# Mutating a minibinder against restriction endonuclease subunit S

The target is restriction endonuclease subunit S from Gammaproteobacteria.

Target sequence: MDFFEVNSGGTPSKSNLDYWNNGNIPWIKSESCNNKPIYSANNFITEIGLKESSAKLLKPKTTLIALVGATIFKTAFLEFTATTNQNIASIKSKVPDAISDKFIFYYITNLYNKLKLEMNDYGMLNLTTLRQFKVPIPSIKEQKRIISILDKFDTLTNSLSDGLPKEIALRQKQYEYYRDLLLGFDN

Starting binder sequence: SLSLKQKLEDAYELFKAKIFAVLDSSEFSGRRLKNMDSEEARKKLRKFLDGMDKMVDKFEELVEKEKKQ

Predicted complex (target, then binder):
Amino acid sequence: MDFFEVNSGGTPSKSNLDYWNNGNIPWIKSESCNNKPIYSANNFITEIGLKESSAKLLKPKTTLIALVGATIFKTAFLEFTATTNQNIASIKSKVPDAISDKFIFYYITNLYNKLKLEMNDYGMLNLTTLRQFKVPIPSIKEQKRIISILDKFDTLTNSLSDGLPKEIALRQKQYEYYRDLLLGFDN
Amino acid sequence: SLSLKQKLEDAYELFKAKIFAVLDSSEFSGRRLKNMDSEEARKKLRKFLDGMDKMVDKFEELVEKEKKQ
């Protein structure tokens, strides 16, 4: 039995500006797939662009995975209604009371390193292969516990300032100070 | 030495990998899309998640100390 809805998106013709100008329907490209939830889009299509292309409207809580390109195998978790280009597949539970969409996101996201190691030479992931992925399904209670633990880690990680950017800024100031001291010591 | 943020990021990736390795084991992988788990498989997963809760608690303490500096 197929418990997952799996689709790919589409790109409205870029030469037809009626598909793009003044669009208010989010349209996600594969560079937005960085193994994290997403809350906004950088590109938009019109209603006509949606109707006259292979783009598909996706509900919130959909897992996205990049099928090709620089971000291949990386995911996003869609927190709003959107469409995607053809280089992104969408995965959503058909049975959310038994299979949590956030659990799907974490499981598929965790496959990134395995997929990179095993399939990087192929350069792409197709829907047939994606539909054959075996997803272990513990009870919904255990899924929610796993999600809670991973959400806490994500929150803790994001609550801390980056040491490296702050250290880099400090070292740049030190460099500038000594450069100025050495070059400006003349009278 | 690694910053607390880097230690957390490393732990996060390791724990994700370990949780899903437990789920992908032969005890769970043969029951794909089943709602019934063996009692042994459920106990193994629960014990592992109990350990992870303790680690999360430890990291929460470290983050709170970091914020108070």

All structures and changes in binding here are computed predictions, not measurements.

## Trial 1: Leu45→Met, Val63→Leu, Glu66→Trp

On the binder's second helix, Leu45 touches target Glu142, Val63 meets target Leu156 and Leu160, and Glu66 also rests against Leu160. Suppose all three are mutated. What happens to binding?

Prediction: It probably weakens sharply. No reliable bound structure emerges, so the cause is uncertain, though larger side chains may crowd target Leu160. The starting binder remains the parent sequence.

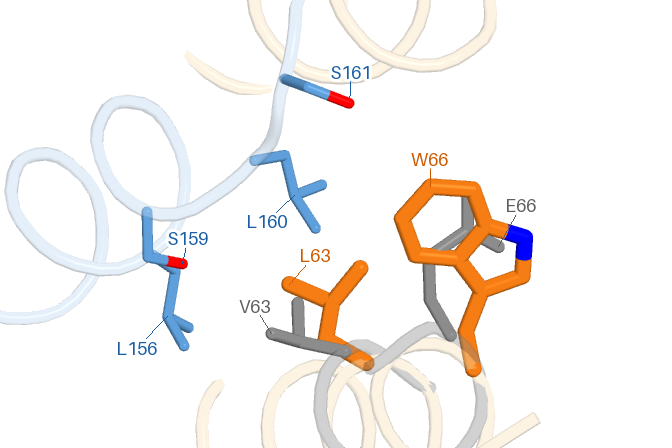
Glu66→Trp and Val63→Leu near target Leu156 and Leu160, with old side chains gray, new ones orange and target residues blue. The close-ups each come from a single predicted structure, whose polar contacts are dashed; the description keeps to bonds found in a majority of the models.

## Trial 2: Tyr12→Leu, Asp24→Gly, Leu45→Gln

On the binder's first helix, Tyr12 covers target Leu150, Phe153 and Asp154, while Asp24 hydrogen-bonds to target Tyr107. Leu45 meets target Glu142. Does this variant show enhanced affinity?

Prediction: No, predicted affinity is greatly diminished, and the binder has no clear placement. Glycine cannot make the side-chain hydrogen bond and may loosen the helix, although either other mutation could contribute.

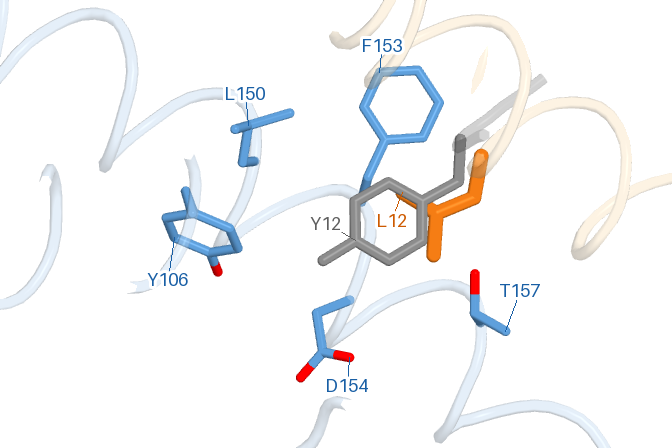
Tyr12→Leu beside target Leu150, Phe153 and Asp154.

## Trial 3: Leu8→Phe, Glu60→Ile

Leu8, on the first helix, grazes target Phe153, Leu156, Thr157 and Leu160. Glu60, on the second, leans on target Leu156. Following these mutations, how does the binder compare with the parent sequence?

Prediction: It is expected to bind far worse. There are no dependable contacts to explain why, but extra hydrophobic surface is no automatic gain here.

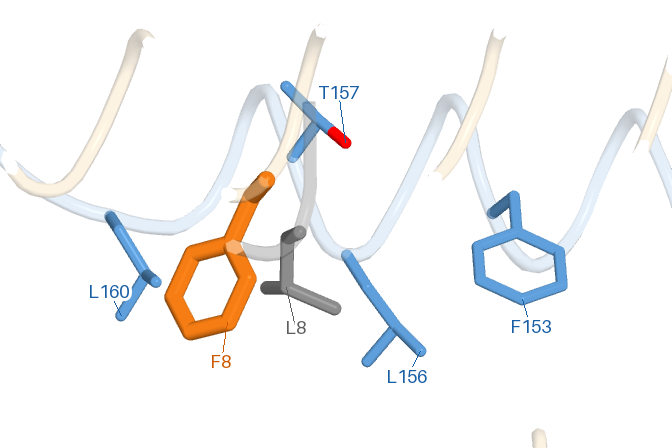
Leu8→Phe among target Phe153, Leu156 and Leu160.

## Trial 4: Leu23→Gly, Lys34→Leu, Leu49→Phe

First-helix Leu23 nestles against target Phe103, Pro136 and Pro138, and second-helix Leu49 against target Arg145, Ile146 and Ile149. Lys34, in the binder's loop, has no lasting target contact. Would you expect these mutations to destabilise the complex?

Prediction: Yes, probably severely, leaving no convincing binding mode. Glycine removes a hydrophobic side chain, and phenylalanine may fit poorly in leucine's place.

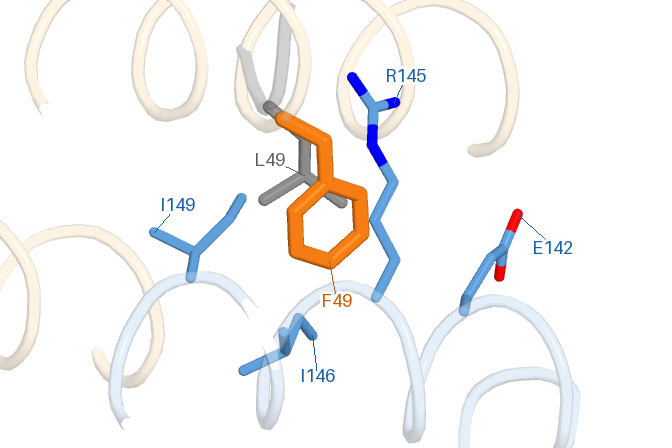
Leu49→Phe beside target Arg145, Ile146 and Ile149.

## Trial 5: Asn35→Met, Leu49→Phe

The mutation at Leu49, facing target Arg145, Ile146 and Ile149, now accompanies one at Asn35, a loop residue without a regular target partner. Should the pair raise or lower binding?

Prediction: Lower it, most likely by a lot, with no settled complex. Leu49→Phe is common to this loss and the previous one, making its rigid ring a suspect, though it is not tested alone.

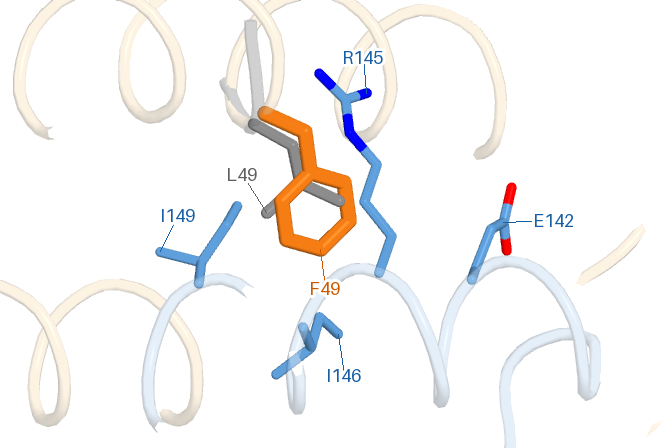
Leu49→Phe with target Glu142, Arg145, Ile146 and Ile149.

## Trial 6: Phe20→Met, Glu60→Asp, Glu66→Arg

First-helix Phe20 sits among target Phe103, Tyr106, Tyr107, Asn110 and Leu150. Glu60 and Glu66 touch target Leu156 and Leu160, respectively. Do these mutations compromise recognition?

Prediction: Yes, modelled recognition is badly compromised, and the bound arrangement is uncertain. Flexible methionine may be a poor substitute for a flat ring among aromatic neighbours, but its effect cannot be separated from the others.

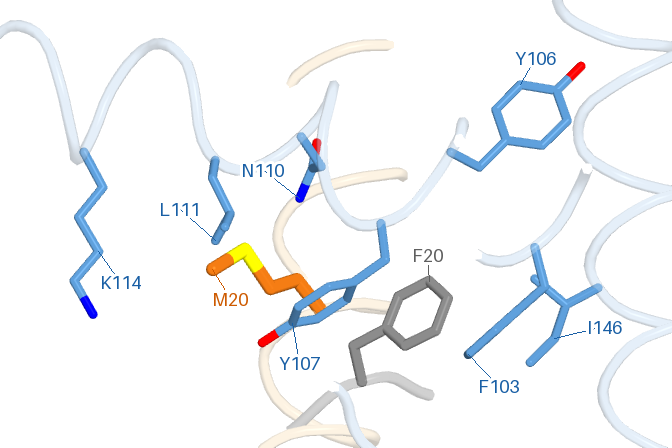
Phe20→Met among target Phe103, Tyr106 and Tyr107.

## Trial 7: Leu4→Phe, Lys16→Gly, Asp53→Glu

On the first helix, Leu4 contacts target Leu160 and Lys16 contacts target Leu150. Second-helix Asp53 forms a salt bridge with target Arg145 and touches Ile149. Suppose these mutations are introduced. What happens to binding?

Prediction: It probably becomes much weaker. No trustworthy structure shows why, but glycine may cost packing and helix stability, while the longer glutamate could misalign the salt bridge.

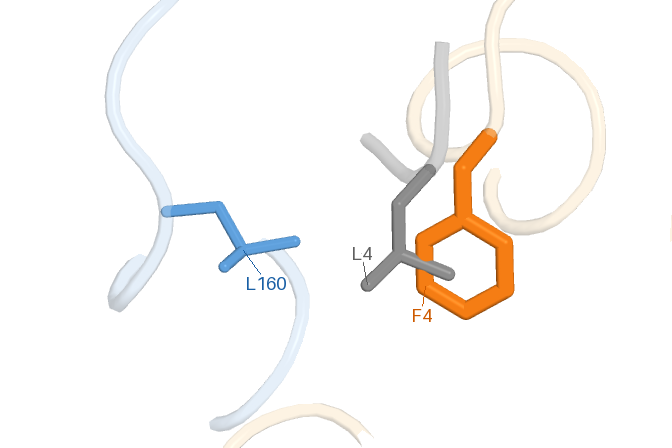
Leu4→Phe next to target Leu160.

## Trial 8: Lys34→Trp, Leu45→His, Lys67→Ser

Lys34 has no consistent target partner, Leu45 rests on target Glu142, and Lys67, late in the second helix, brushes target Ser159. Is this variant's affinity enhanced over the parent sequence?

Prediction: No, computed affinity falls steeply, with no well-defined complex. Methionine, glutamine and histidine at binder position 45 all accompany large losses, hinting that leucine suits it, though other mutations are always present.

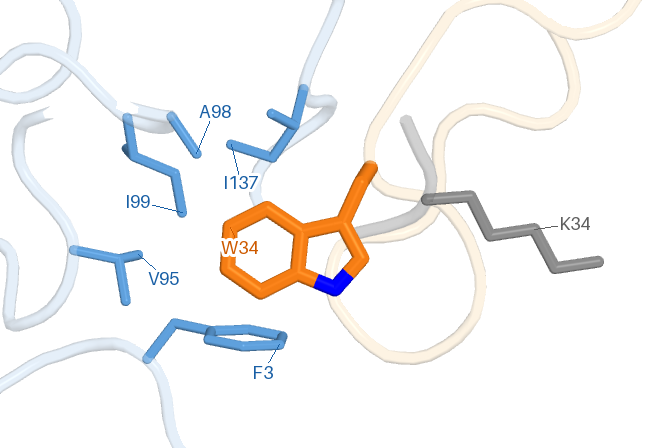
Lys34→Trp near target Phe3, Ile99 and Ile137.

## Trial 9: Arg31→Asn, Leu33→Pro

In the binder's loop, Arg31 makes no persistent target contact, while Leu33 touches target Ile137. Following these mutations, how does binding compare with the parent sequence?

Prediction: The variant is expected to bind better. Asn31 touches target Phe4 and Lys134 and hydrogen-bonds to the target backbone at Phe133 and Val135. Pro33 settles against target Phe3, Ala98 and Ile99.

Asparagine's short amide suits exposed backbone, and proline may hold the loop in a useful shape. Either could drive the gain, and both enter the parent sequence.

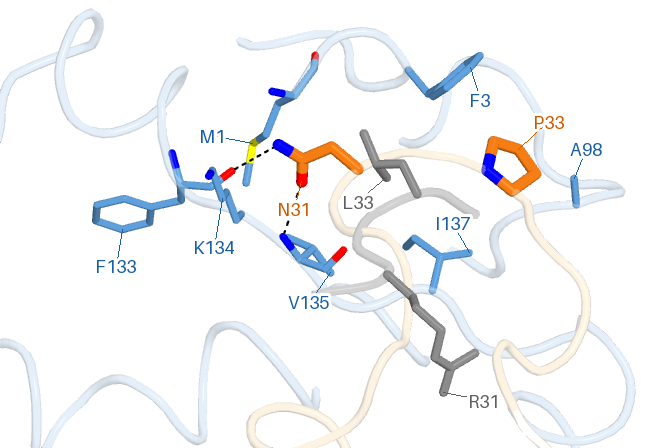
Arg31→Asn and Leu33→Pro near target Phe3, Phe133, Lys134 and Val135.

## Trial 10: Lys16→Met, Ser29→Gly, Val56→Ala

Lys16 lies against target Leu150, loop residue Ser29 shares a backbone hydrogen bond with target Ile137, and second-helix Val56 touches target Lys152 and Phe153. Would you expect these mutations to destabilise the complex?

Prediction: No, it is likely stabilised. Met16 keeps target Leu150 and adds Thr109 and Asn110. Gly29 loses its contact, Ala56 retains only target Phe153, and binder Asp57 gains a salt bridge to target Lys152.

Methionine may help by offering lysine's reach without bringing a charge to a partly hydrophobic patch. All three mutations are carried forward.

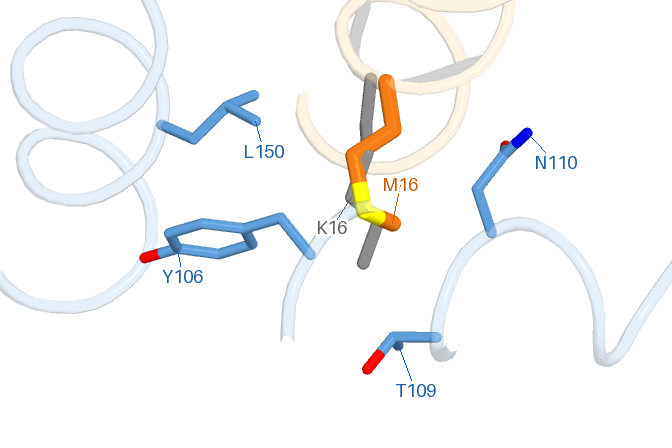
Lys16→Met beside target Thr109, Asn110 and Leu150.

## Trial 11: Ile19→Pro, Asp57→Glu, Lys67→Tyr

First-helix Ile19 contacts target Ile146 and Leu150, Asp57 pairs with target Lys152, and Lys67 skims target Ser159. Should these mutations raise or lower binding relative to the new parent sequence?

Prediction: Most likely lower it drastically, with no credible docking. Proline is a plausible cause: lacking a backbone amide hydrogen, it can suit a loop but tends to disrupt a helix.

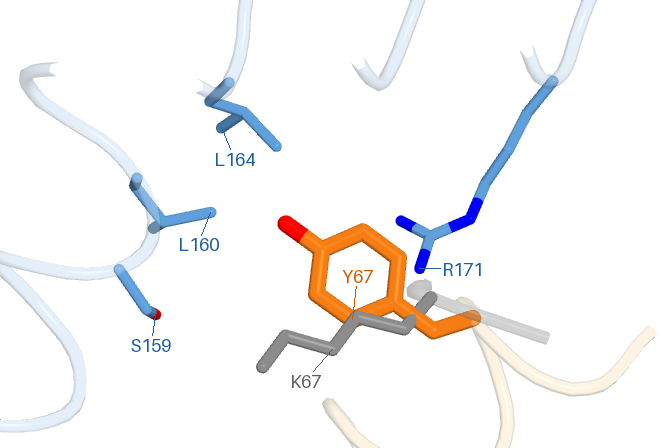
Lys67→Tyr near target Ser159 and Leu160.

## Trial 12: Leu8→Ile, Tyr12→Lys, Leu49→Met

Leu8 now touches target Leu156 and Leu160, Tyr12 meets target Tyr106, Leu150 and Phe153, and Leu49 contacts target Arg145 and Ile146. Do these mutations compromise recognition?

Prediction: No, recognition is predicted to improve. Ile8 adds target Phe153, and Met49 adds target Ile149. Lys12 gives up target Leu150 but keeps Tyr106 and Phe153 and forms a salt bridge with Asp154.

Lysine seems to suit this mixed surface, laying its hydrocarbon stem against the rings and its charged tip beside the acid. Flexible methionine may fit where phenylalanine might not. All three join the parent sequence, their separate contributions unknown.

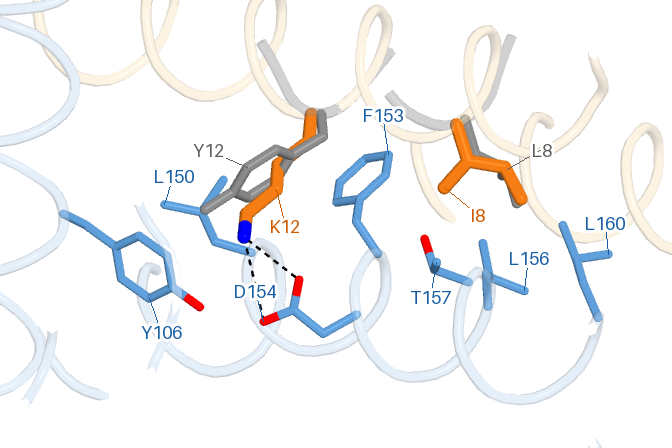
Tyr12→Lys and Leu8→Ile with target Tyr106, Phe153, Asp154 and Leu156.

## Trial 13: Ala17→Gln, Arg32→Glu

First-helix Ala17 hydrogen-bonds through its backbone to target Asn110, and loop residue Arg32 just reaches target Ile137. Suppose both are mutated. What happens to binding?

Prediction: Probably little changes. Gln17 keeps the backbone bond and Glu32 finds no stable partner, suggesting that neither side chain contributes much. The parent sequence stays as it is.

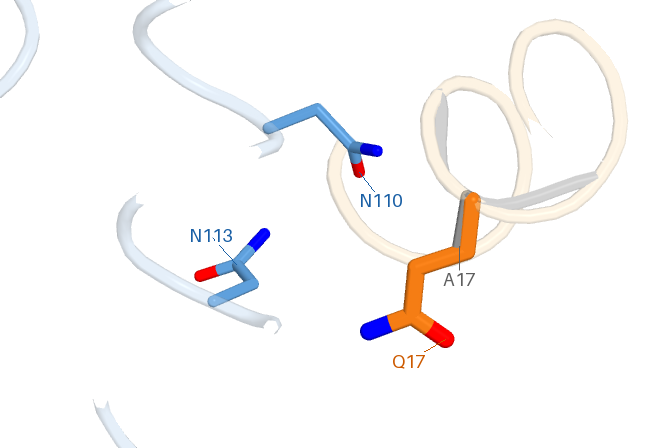
Ala17→Gln near target Asn110 and Asn113.

## Trial 14: Ala17→Gln, Leu23→Gln, Glu64→Lys

Ala17 bonds to target Asn110, Leu23 sits against target Phe103, Pro136 and Pro138, and second-helix Glu64 grazes target Leu156. Does this variant show enhanced affinity?

Prediction: No, predicted affinity is diminished. The binder shifts, Gln17 loses the backbone bond, and Lys64 makes no lasting contact. Gln23 gains a hydrogen bond to target Glu142 but leaves Phe103. Together with the glycine variant, this suggests that binder position 23 needs hydrophobic bulk.

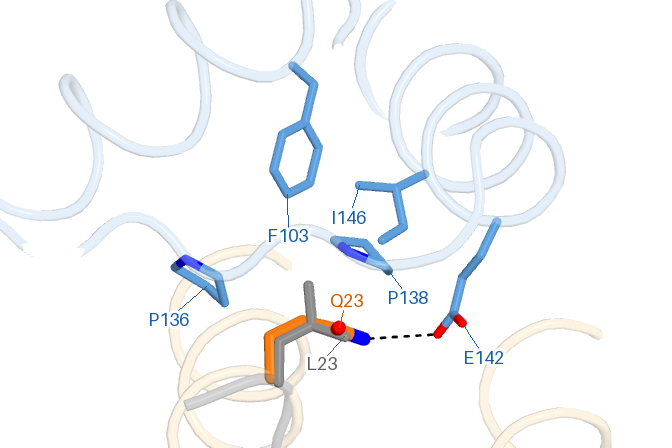
Leu23→Gln among target Phe103, Pro136, Pro138 and Glu142.

## Trial 15: Met16→Gln, Phe20→Tyr, Phe59→Ile

Met16 touches target Asn110 and Leu150, Phe20 occupies the target's aromatic cluster, and second-helix Phe59 meets target Phe153 and Leu156. Following these mutations, how does the binder compare with the parent sequence?

Prediction: It likely binds much worse, and its position is unresolved. Glutamine and tyrosine may bury polar groups without partners, while isoleucine offers less surface than the ring it replaces.

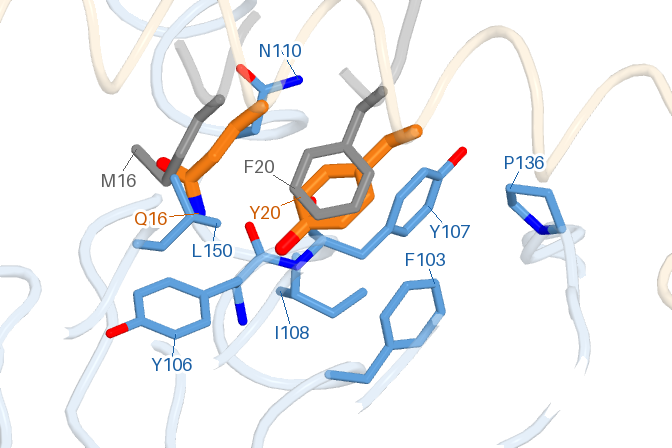
Phe20→Tyr and Met16→Gln near target Phe103, Tyr106, Tyr107 and Leu150.

## Trial 16: Phe15→Trp, Pro33→Val, Phe59→Val

First-helix Phe15 touches target Phe153, Phe59 meets target Phe153 and Leu156, and Pro33 now only brushes target Phe3 and Ile137. Would you expect these mutations to destabilise the complex?

Prediction: Yes, it is likely greatly destabilised. Trp15 keeps target Phe153 and adds Leu182, Val59 trades target Phe153 for Tyr178, and Val33 has no firm contact. Binder Ile8 also loses target Leu156 and Leu160, so resizing the two rings may disturb neighbouring packing.

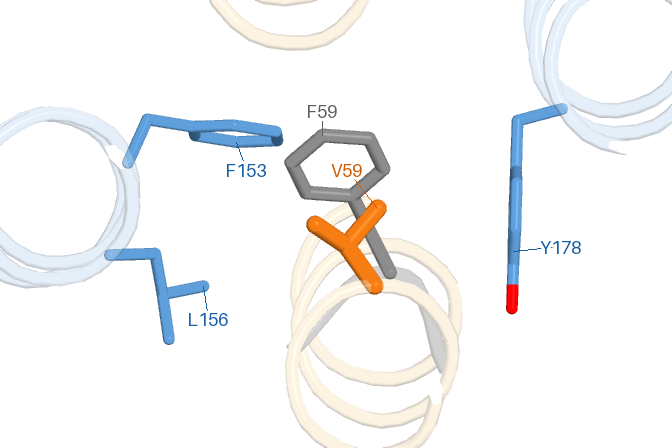
Phe59→Val with target Phe153, Leu156 and Tyr178.

## What this target wants from a binder

The best design comes from trial 12 and is predicted to bind far better than the start. It carries Leu8→Ile, Tyr12→Lys, Lys16→Met, Ser29→Gly, Arg31→Asn, Leu33→Pro, Leu49→Met and Val56→Ala.

Final sequence: SLSLKQKIEDAKELFMAKIFAVLDSSEFGGNRPKNMDSEEARKKLRKFMDGMDKMADKFEELVEKEKKQ

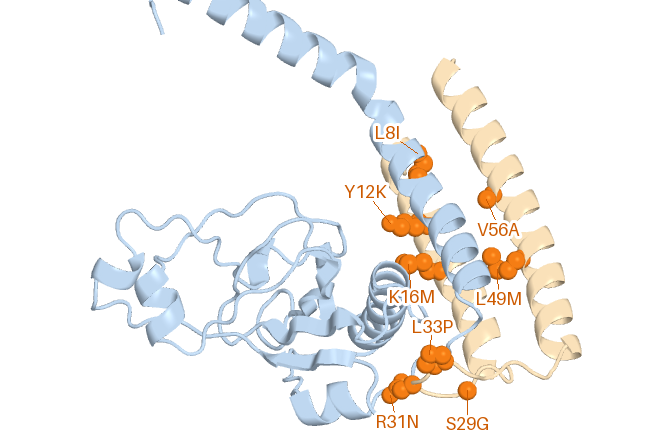
The final complex, with the target pale blue, the binder pale orange and mutated side chains as orange spheres.

Because mutations come in groups, preferences at single positions are inferences. The predictions favor a hydrophobic binder face: Phe20 among target Phe103, Tyr106 and Tyr107, Leu23 against target Pro136 and Pro138, and Ile8, Phe15 and Phe59 around target Phe153. Flexible, nonpolar Met16 and Met49 suit target Leu150 and Ile149, respectively.

Around that face, they favor matched polar partners: binder Lys12 with target Asp154, Asp50 and Asp53 with target Arg145, Asp57 with target Lys152, and Asp24 with target Tyr107. In the loop, they favor Asn31 bonding to the target backbone, accompanied by Pro33.

The predictions argue against glycine or proline at helical contact sites, polar replacements for binder Leu23, swapping out Phe20, Leu45 or Phe59, and bulky rings at binder positions 8 and 49.